Fitting a nanobody to a DUF861 protein surface

A surface that mixes leucines and valines with acidic side chains and exposed backbone poses a chemical problem: a binder must cover the greasy parts without stranding polar groups away from water. The site here, on a DUF861 domain-containing protein from Paracoccaceae, was such a surface. Every structure and binding outcome below came from computational prediction, and none was measured.

Target sequence, possibly one domain of the protein: MSHPNVFALTPESSTLAKLEPCSVVPPEAVIDGNPQERGALLLESADGKMVVGIWECTPYAEVFESYPGDEFCQVLSGKVTLTDADGHESTFVAGDSYVVPKGFKGTFRVVESMRKYYALYTG

Starting nanobody: QVQLVESGGGLVQAGDSLRLACAASGIAFGIATMGWFRQAPGKEREYIARILWATGITYYADSVKGRYTISRDNAKNTAYLQMNSLKPEDTANYYCAATTLRMTLGGLLRIYYWGQGTQVTVSS

In silico complex, binder last:
């Protein structure tokens, strides 16, 4: 078995990746809009508990009662807001990064069609 | 609908090589992991290898490291398992699998799709 190589996660890499239609947003969580998602799974830990990928989506909003994992995101294009249970809203655009801790309760809104790198740990 | 069709199994001698193929359709390939499992009579299904479709990153079980290679051909929507230096203990029914991910309210759900299997028999 050969040793694995590193993969670059650059803004250019995200535009060269072949993104396919996908459906990771639960329909029952959607409160506004009609998410049209595309994505690519780039890395998965051996135990399946950590994934790294690209996700893009058209404008919509969803509610989290308790986010199922810890997620790091780097916004590559577009605009997204997260509103916590106290009503405090944070907005992120291209070049910003954010984390969503496991257990987060609030609203996730894609304001302008967006693309992001993400790393999600659900262990 | 998802279809996975395995081919390439058969009877071979110890030390021989064999290449299995799995033609796939009806799956969102960009978020898919394609892989191979095997099951010998009376044993539980054993993970062998998987490949992330988008990048070609591969993973292998320790039991087959150095002897098996997984690959894919994007144009043919096909994953391959190249098996070298085959041993009688590699005798099993080999299953292609594909997985996708779905975020549910209860967590990250891994959804598996399975082929029908192709038999590999390695005689001594």
């Amino acid at each position: 078995m050969s040793h694995p190589n590193v993969f670059a996660l650059t803004p250019e890499s995200s535009t060269l990746a072949k993104l396919e239609p996908c459906s990771v947003v639960p329909p029952e969580a959607v409160i506004d809009g009609n998410p049209q998602e595309r994505g690519a799974l780039l890395l998965e830990s051996a135990d399946g508990k950590m994934v790294v990928g690209i996700w893009e989506c058209t404008p919509y909003a969803e509610v989290f009662e308790s986010y199922p994992g810890d997620e790091f995101c780097q916004v590559l294009s577009g605009k997204v807001t997260l509103t916590d249970a106290d009503g405090h809203e944070s907005t992120f655009v291209a070049g910003d990064s954010y984390v969503v801790p496991k257990g987060f309760k609030g609203t996730f809104r894609v304001v302008e069609s967006m693309r992001k790198y993400y790393a999600l740990y659900t262990g | 609908q998802v279809q996975l069709v395995e081919s390439g199994g058969g009877l071979v001698q110890a030390g021989d090589s064999l290449r299995l193929a799995c033609a796939a359709s009806g799956i969102a390939f960009g978020i898919a992991t394609m892989g191979w499992f095997r099951q010998a009579p009376g044993k539980e299904r054993e993970y062998i290898a998987r490949i992330l479709w988008a990048t070609g990153i591969t993973y292998y079980a320790d039991s087959v490291k150095g002897r098996y290679t997984i690959s894919r051909d994007n144009a043919k929507n096909t994953a391959y398992l190249q098996m070298n230096s085959l041993k009688p203990e590699d005798t099993a029914n080999y299953y292609c699998a594909a997985t996708t991910l779905r975020m549910t309210l209860g967590g990250l759900l891994r959804i598996y799709y399975w082929g029908q299997g192709t038999q590999v028999t390695v005689s001594s």

Residues are numbered sequentially along each chain, not by an antibody scheme. Each round applied swaps to the working design, the best nanobody so far, within its binding loops CDR1, CDR2 and CDR3.

Round 1, p.Ala28Ile + p.Gly30Tyr + p.Thr55Leu, was predicted to weaken binding. In CDR1, Ala28 had grazed target Pro21, and Gly30 had shared a backbone hydrogen bond with target Leu41. In CDR2, Thr55 had rested against target Phe7 and Leu42 and hydrogen-bonded to the latter's backbone. The variant could not be placed reliably, so crowding by the larger side chains was only a possible explanation.

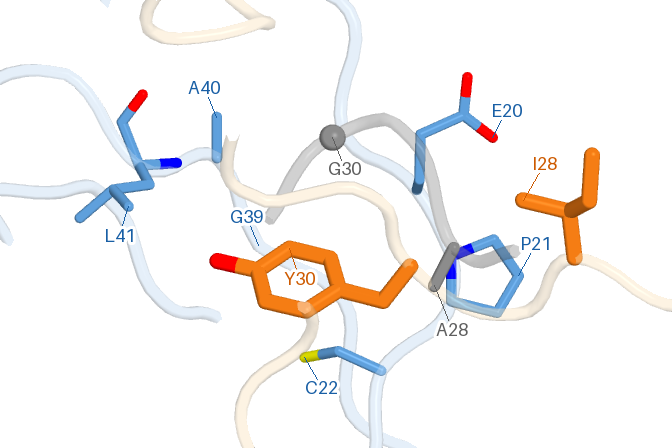
The swaps p.Gly30Tyr and p.Ala28Ile on the earlier pose near target Glu20, Pro21 and Leu41, with old side chains gray, new ones orange and target residues blue. Dashes in these pictures mark polar contacts in a single prediction; the text follows the consensus of the predictions, so the two can differ.

In round 2, p.Gly30Leu + p.Arg110Met made predicted binding far weaker. Arg110, in CDR3, had formed a salt bridge with target Glu44 and a hydrogen bond to the backbone of target Gly48. Methionine can replace neither, but no dependable pose emerged, and losing the binder's flexible Gly30 may also have mattered.

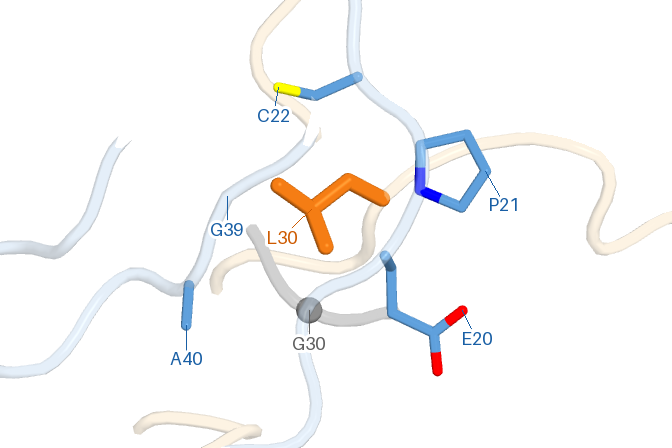
The swap p.Gly30Leu on the earlier pose near target Glu20, Cys22 and Ala40.

Round 3 tried p.Leu52Ser alone, which was predicted to bind worse. Leu52 of CDR2 had lain against target Leu41, Leu43 and Glu44. The variant's placement was uncertain, but small, polar serine probably covered this largely greasy strand poorly.

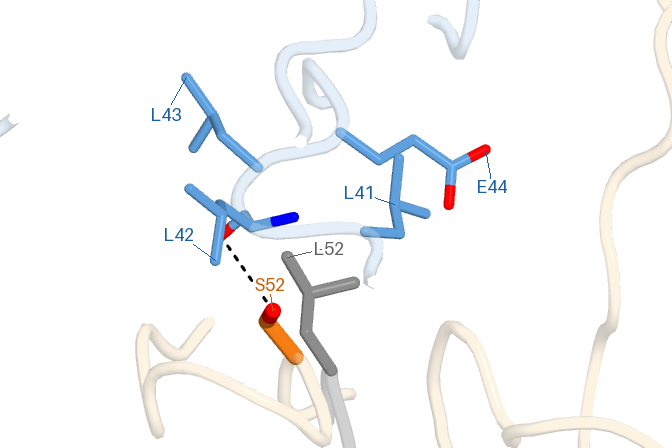
The swap p.Leu52Ser beside target Leu41, Leu42, Leu43 and Glu44.

Round 4, p.Leu52Ile + p.Met103Phe, was predicted to bind better and replaced the start as the working design. Ile52 met target Leu41, Leu42 and Glu44. In CDR3, Met103 had touched target Val24 and Pro68, with a backbone hydrogen bond to the valine, whereas Phe103 lay against target Val24 and Leu120. Binder Ile57 also reached target Leu43, and binder Leu105 reached target Pro26. Stiffer hydrophobic side chains may have fitted more snugly, though neither swap could be credited alone.

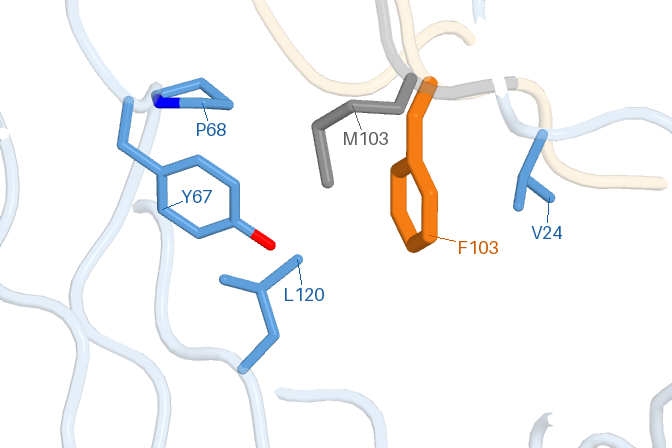
The swap p.Met103Phe among target Val24, Tyr67, Pro68 and Leu120.

With p.Thr55Tyr + p.Ile57Val + p.Arg110Tyr in round 5, the nanobody was predicted to bind much more weakly. Binder Thr55 and Ile57 had both leaned on target Phe7, and binder Arg110 had paired with target Glu44. No trustworthy pose remained, but reshaping the first patch while removing the charge plausibly disturbed both.

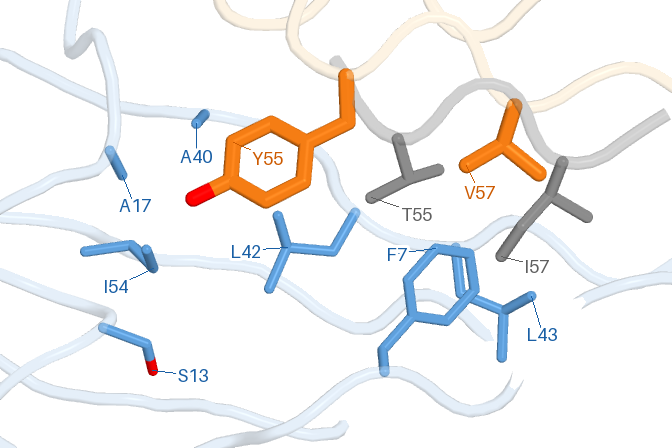
The swaps p.Thr55Tyr and p.Ile57Val near target Phe7, Leu42 and Leu43.

Round 6, p.Tyr59His, left predicted binding about the same and was not kept. This CDR2 position still touched target Ala46 but lost its hydrogen bond to the backbone of target Glu44. Binder Arg50 lost polar contacts too, while binder Ile52 gained target Leu43. The lost bonds seemed dispensable or compensated.

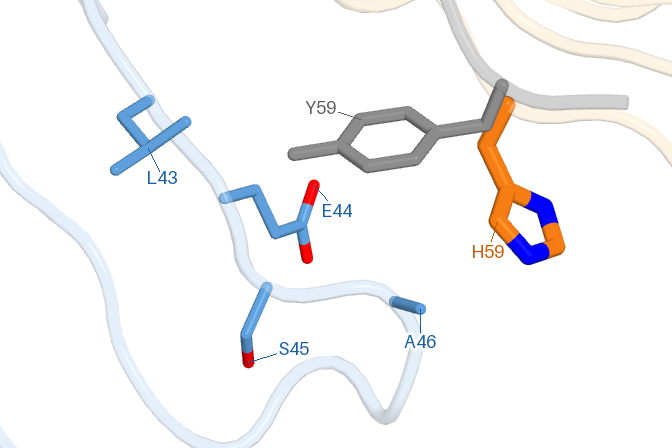
The swap p.Tyr59His beside target Glu44, Ser45 and Ala46.

Round 7, p.Ile52Ala + p.Leu108Asn, was predicted to weaken binding greatly. Ile52 had covered the target's leucine-rich strand, and Leu108 of CDR3 had brushed target Thr122. Neither replacement held a lasting contact, the nanobody shifted, and its Leu101 and Leu105 left target Leu41 and Pro26, respectively. Lost hydrophobic surface was a likely cause.

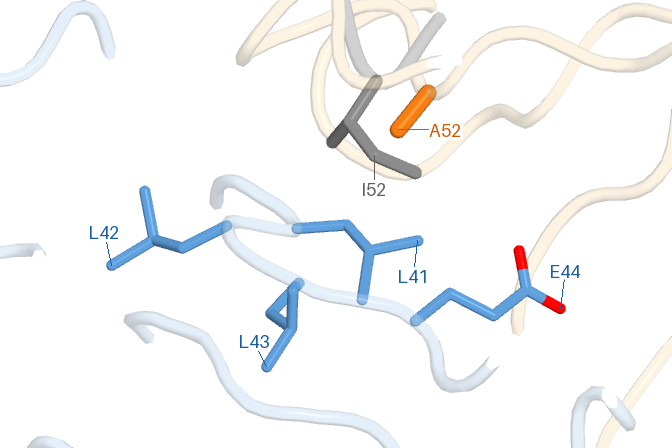
The swap p.Ile52Ala beside target Leu41 through Glu44.

For round 8, p.Thr55Glu + p.Tyr59His + p.Arg110Gly, predicted binding was far weaker, with no reliable pose. The histidine had been tolerated alone, so suspicion fell on the others: glutamate put charge where threonine had met target Phe7 and Leu42, and glycine could not pair with target Glu44.

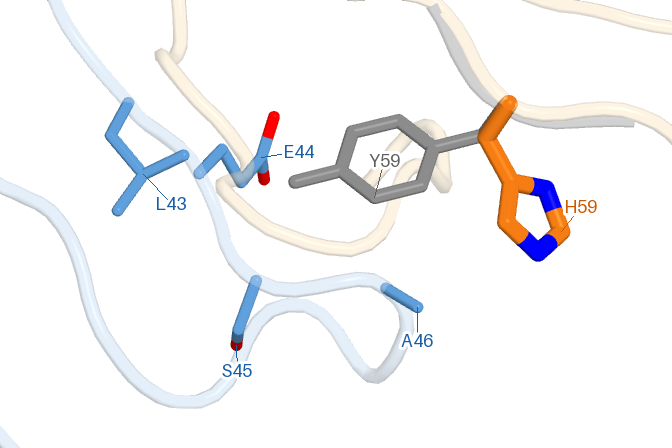
The swap p.Tyr59His on the earlier pose near target Leu43 through Ala46.

Round 9, p.Ala28Thr, made little difference to predicted binding, and the working design stood. Ala28 had touched target Glu20, while threonine found no steady partner. CDR1 appeared to trade contacts evenly: its Phe29 gained target Cys22 and Ser23, as its Gly30 and Thr33 lost hydrogen bonds to target Leu41 and Glu44, respectively.

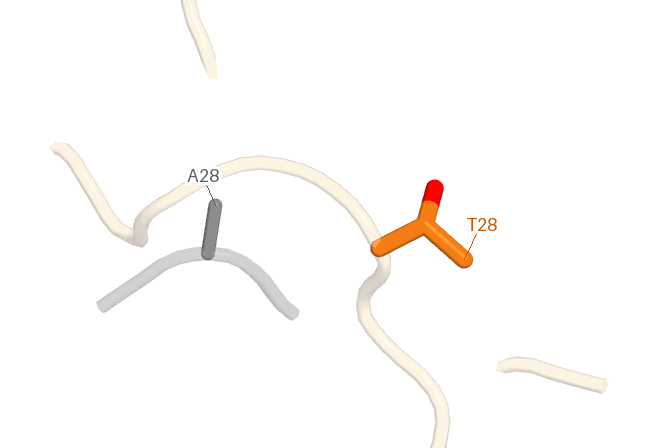
The swap p.Ala28Thr, with the old binder laid onto the new pose and no target residue close enough to draw.

Round 10, p.Gly106Ser, was predicted to strengthen binding and was carried forward. Neither residue at this CDR3 position steadily touched the target, so direct contact did not explain the gain. Binder Phe103 added target Pro26 and Tyr67, although binder Leu101 and Leu105 each gave up some packing. Serine, being less flexible than glycine, may have favored a useful loop shape.

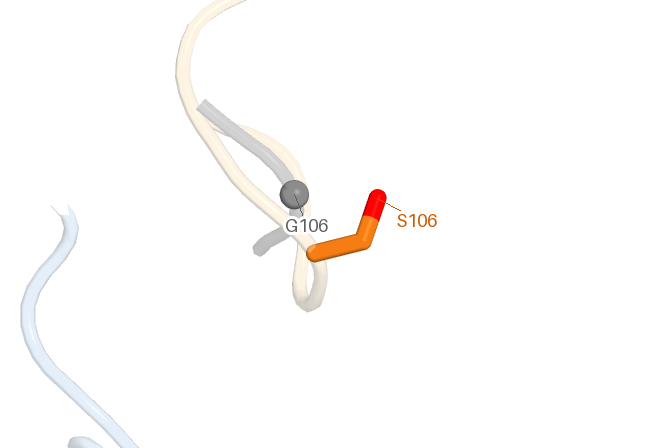
The swap p.Gly106Ser, with no target residue close enough to draw.

In round 11, p.Gly30Val + p.Leu101Met was predicted to bind worse. Val30 touched target Glu20 but lacked glycine's backbone bond to target Leu41. In CDR3, Met101 kept leucine's contact with target Val51 and added target Leu41, while binder Thr33 lost its bond to target Glu44. The extra packing apparently did not repay the disturbance to CDR1.

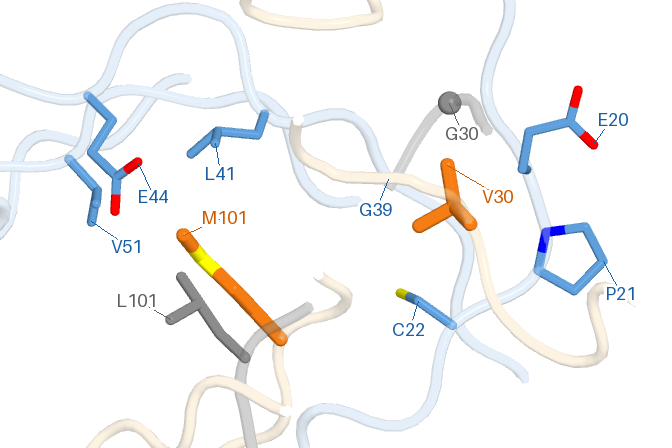
The swaps p.Gly30Val and p.Leu101Met near target Glu20, Leu41 and Val51, with the old binder laid onto the new pose.

Round 12, p.Thr55Leu + p.Arg102Pro, was predicted to bind far worse and gave no credible pose. Leucine lacks the hydroxyl with which Thr55 could bond to the backbone of target Leu42. Arg102 had only skimmed target Ser23 and Val24, but proline might have distorted CDR3 beside its Phe103.

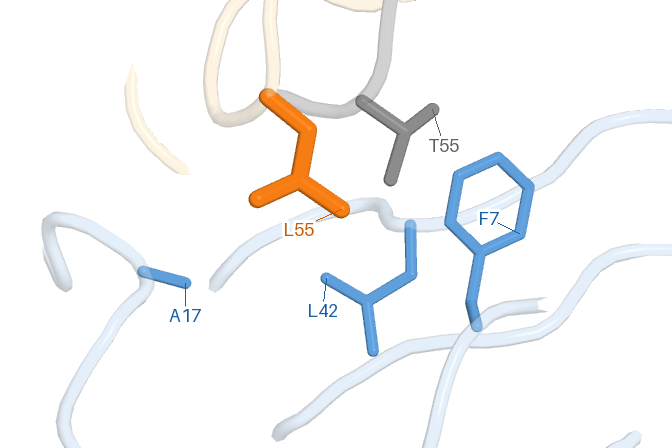
The swap p.Thr55Leu near target Phe7, Ala17 and Leu42.

Round 13 brought p.Ile52Lys + p.Arg110Lys, and predicted binding was much weaker. The variant could not be positioned with confidence. Lys52 put a charge where isoleucine had packed against target Leu42 and Glu44. Lys110 stayed positive but lacked arginine's broad hydrogen-bonding head, which had spanned target Glu44 and Gly48. Either could have been responsible.

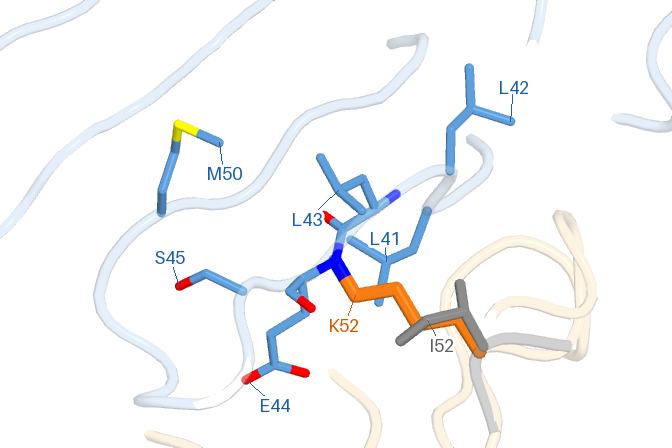
The swap p.Ile52Lys on the earlier pose near target Leu41 through Ser45.

Round 14, p.Leu105Val + p.Leu108Trp, was predicted to weaken binding sharply. In CDR3, Leu105 had sat against target Glu28 and Ala29, which valine only grazed. Trp108 pressed on target Val51 and Thr122, where leucine had made only light contact. Meanwhile binder Ile52 lost target Leu42 and binder Phe103 lost target Pro68, suggesting that the new packing came at other positions' expense.

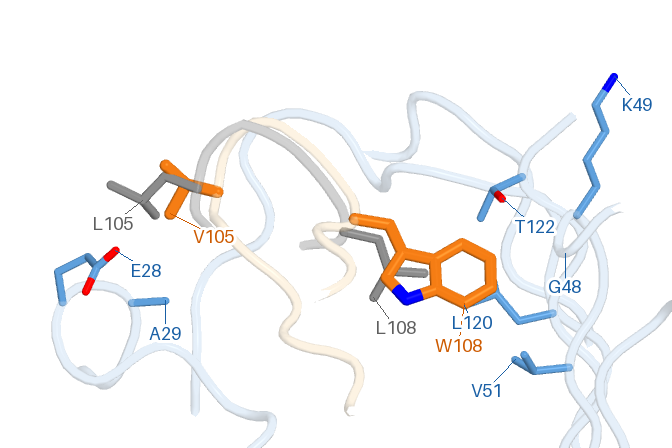
The swaps p.Leu108Trp and p.Leu105Val near target Glu28, Ala29, Val51 and Thr122.

Round 15, p.Tyr59Leu + p.Thr99Ser + p.Arg102Lys, was predicted to bind more tightly and became the working design. Tyr59 had contacted target Glu44 through Ala46, and leucine kept only the alanine. In CDR3, position 99 still had no steady contact, and position 102 still skimmed target Ser23 and Val24. The shared benefit may have been indirect: binder Gly30 and Arg50 gained hydrogen bonds to target Glu20 and the target Glu44 backbone, respectively, and binder Ile52 gained target Leu43, although binder Thr33 lost its bond.

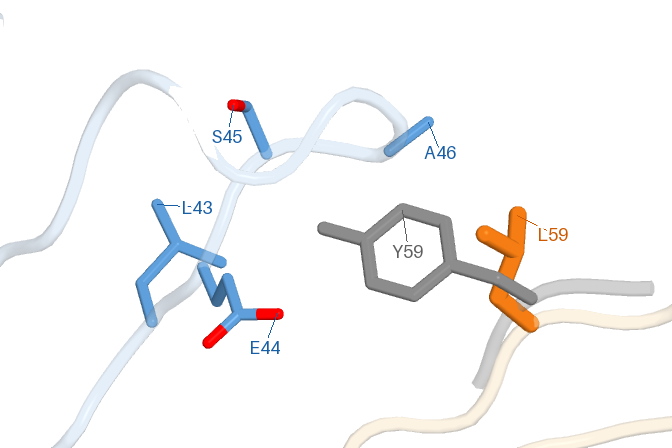
The swap p.Tyr59Leu beside target Glu44, Ser45 and Ala46.

Round 16, p.Leu59Asp + p.Leu105Val, was predicted to bind more weakly. Asp59 still touched target Ala46, and Val105 still met target Glu28 and Ala29, so the contacts did not explain the loss. A negative charge near target Glu44 was one possible cost.

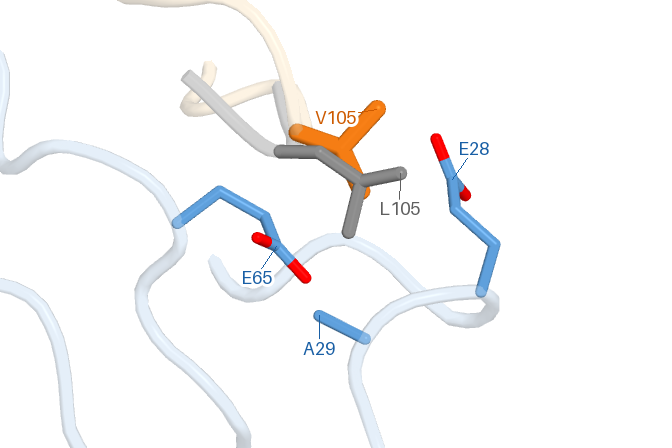
The swap p.Leu105Val near target Glu28, Ala29 and Glu65.

The best design overall came from round 15 and carried p.Leu52Ile + p.Tyr59Leu + p.Thr99Ser + p.Arg102Lys + p.Met103Phe + p.Gly106Ser. It was predicted to bind far better than the start, with a confidently modelled interface.

Final nanobody: QVQLVESGGGLVQAGDSLRLACAASGIAFGIATMGWFRQAPGKEREYIARIIWATGITLYADSVKGRYTISRDNAKNTAYLQMNSLKPEDTANYYCAASTLKFTLSGLLRIYYWGQGTQVTVSS

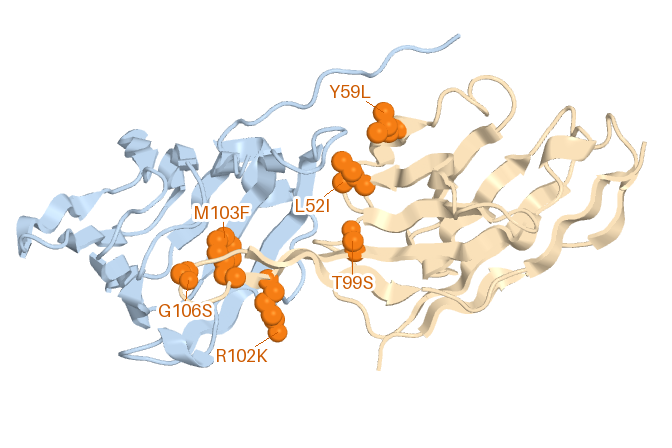
The whole final complex, with the target pale blue, the binder pale orange and side chains that differ from the start as orange spheres.

Taken together, the predictions favored hydrophobic cover in two regions: isoleucine or leucine at binder position 52 over target Leu41 through Glu44, and binder Phe103 among target Val24, Pro26, Tyr67, Pro68 and Leu120. They favored keeping leucines at binder positions 105 and 108, with serine at 106 as indirect support. Around this packing, they favored the binder's Gly30 and Thr55 bonding to the target's strand backbone, and its Arg110 pairing with target Glu44. Binder positions 28 and 59 allowed some change.

The clearest thing to avoid was a small polar residue at binder position 52. Predicted binding also fell with alanine or lysine there, a larger residue at 30, any tested replacement of Thr55 or Arg110, aspartate at 59, proline at 102, valine at 105, and asparagine or tryptophan at 108. Those swaps were only tried in combinations, so their individual costs remained inferences.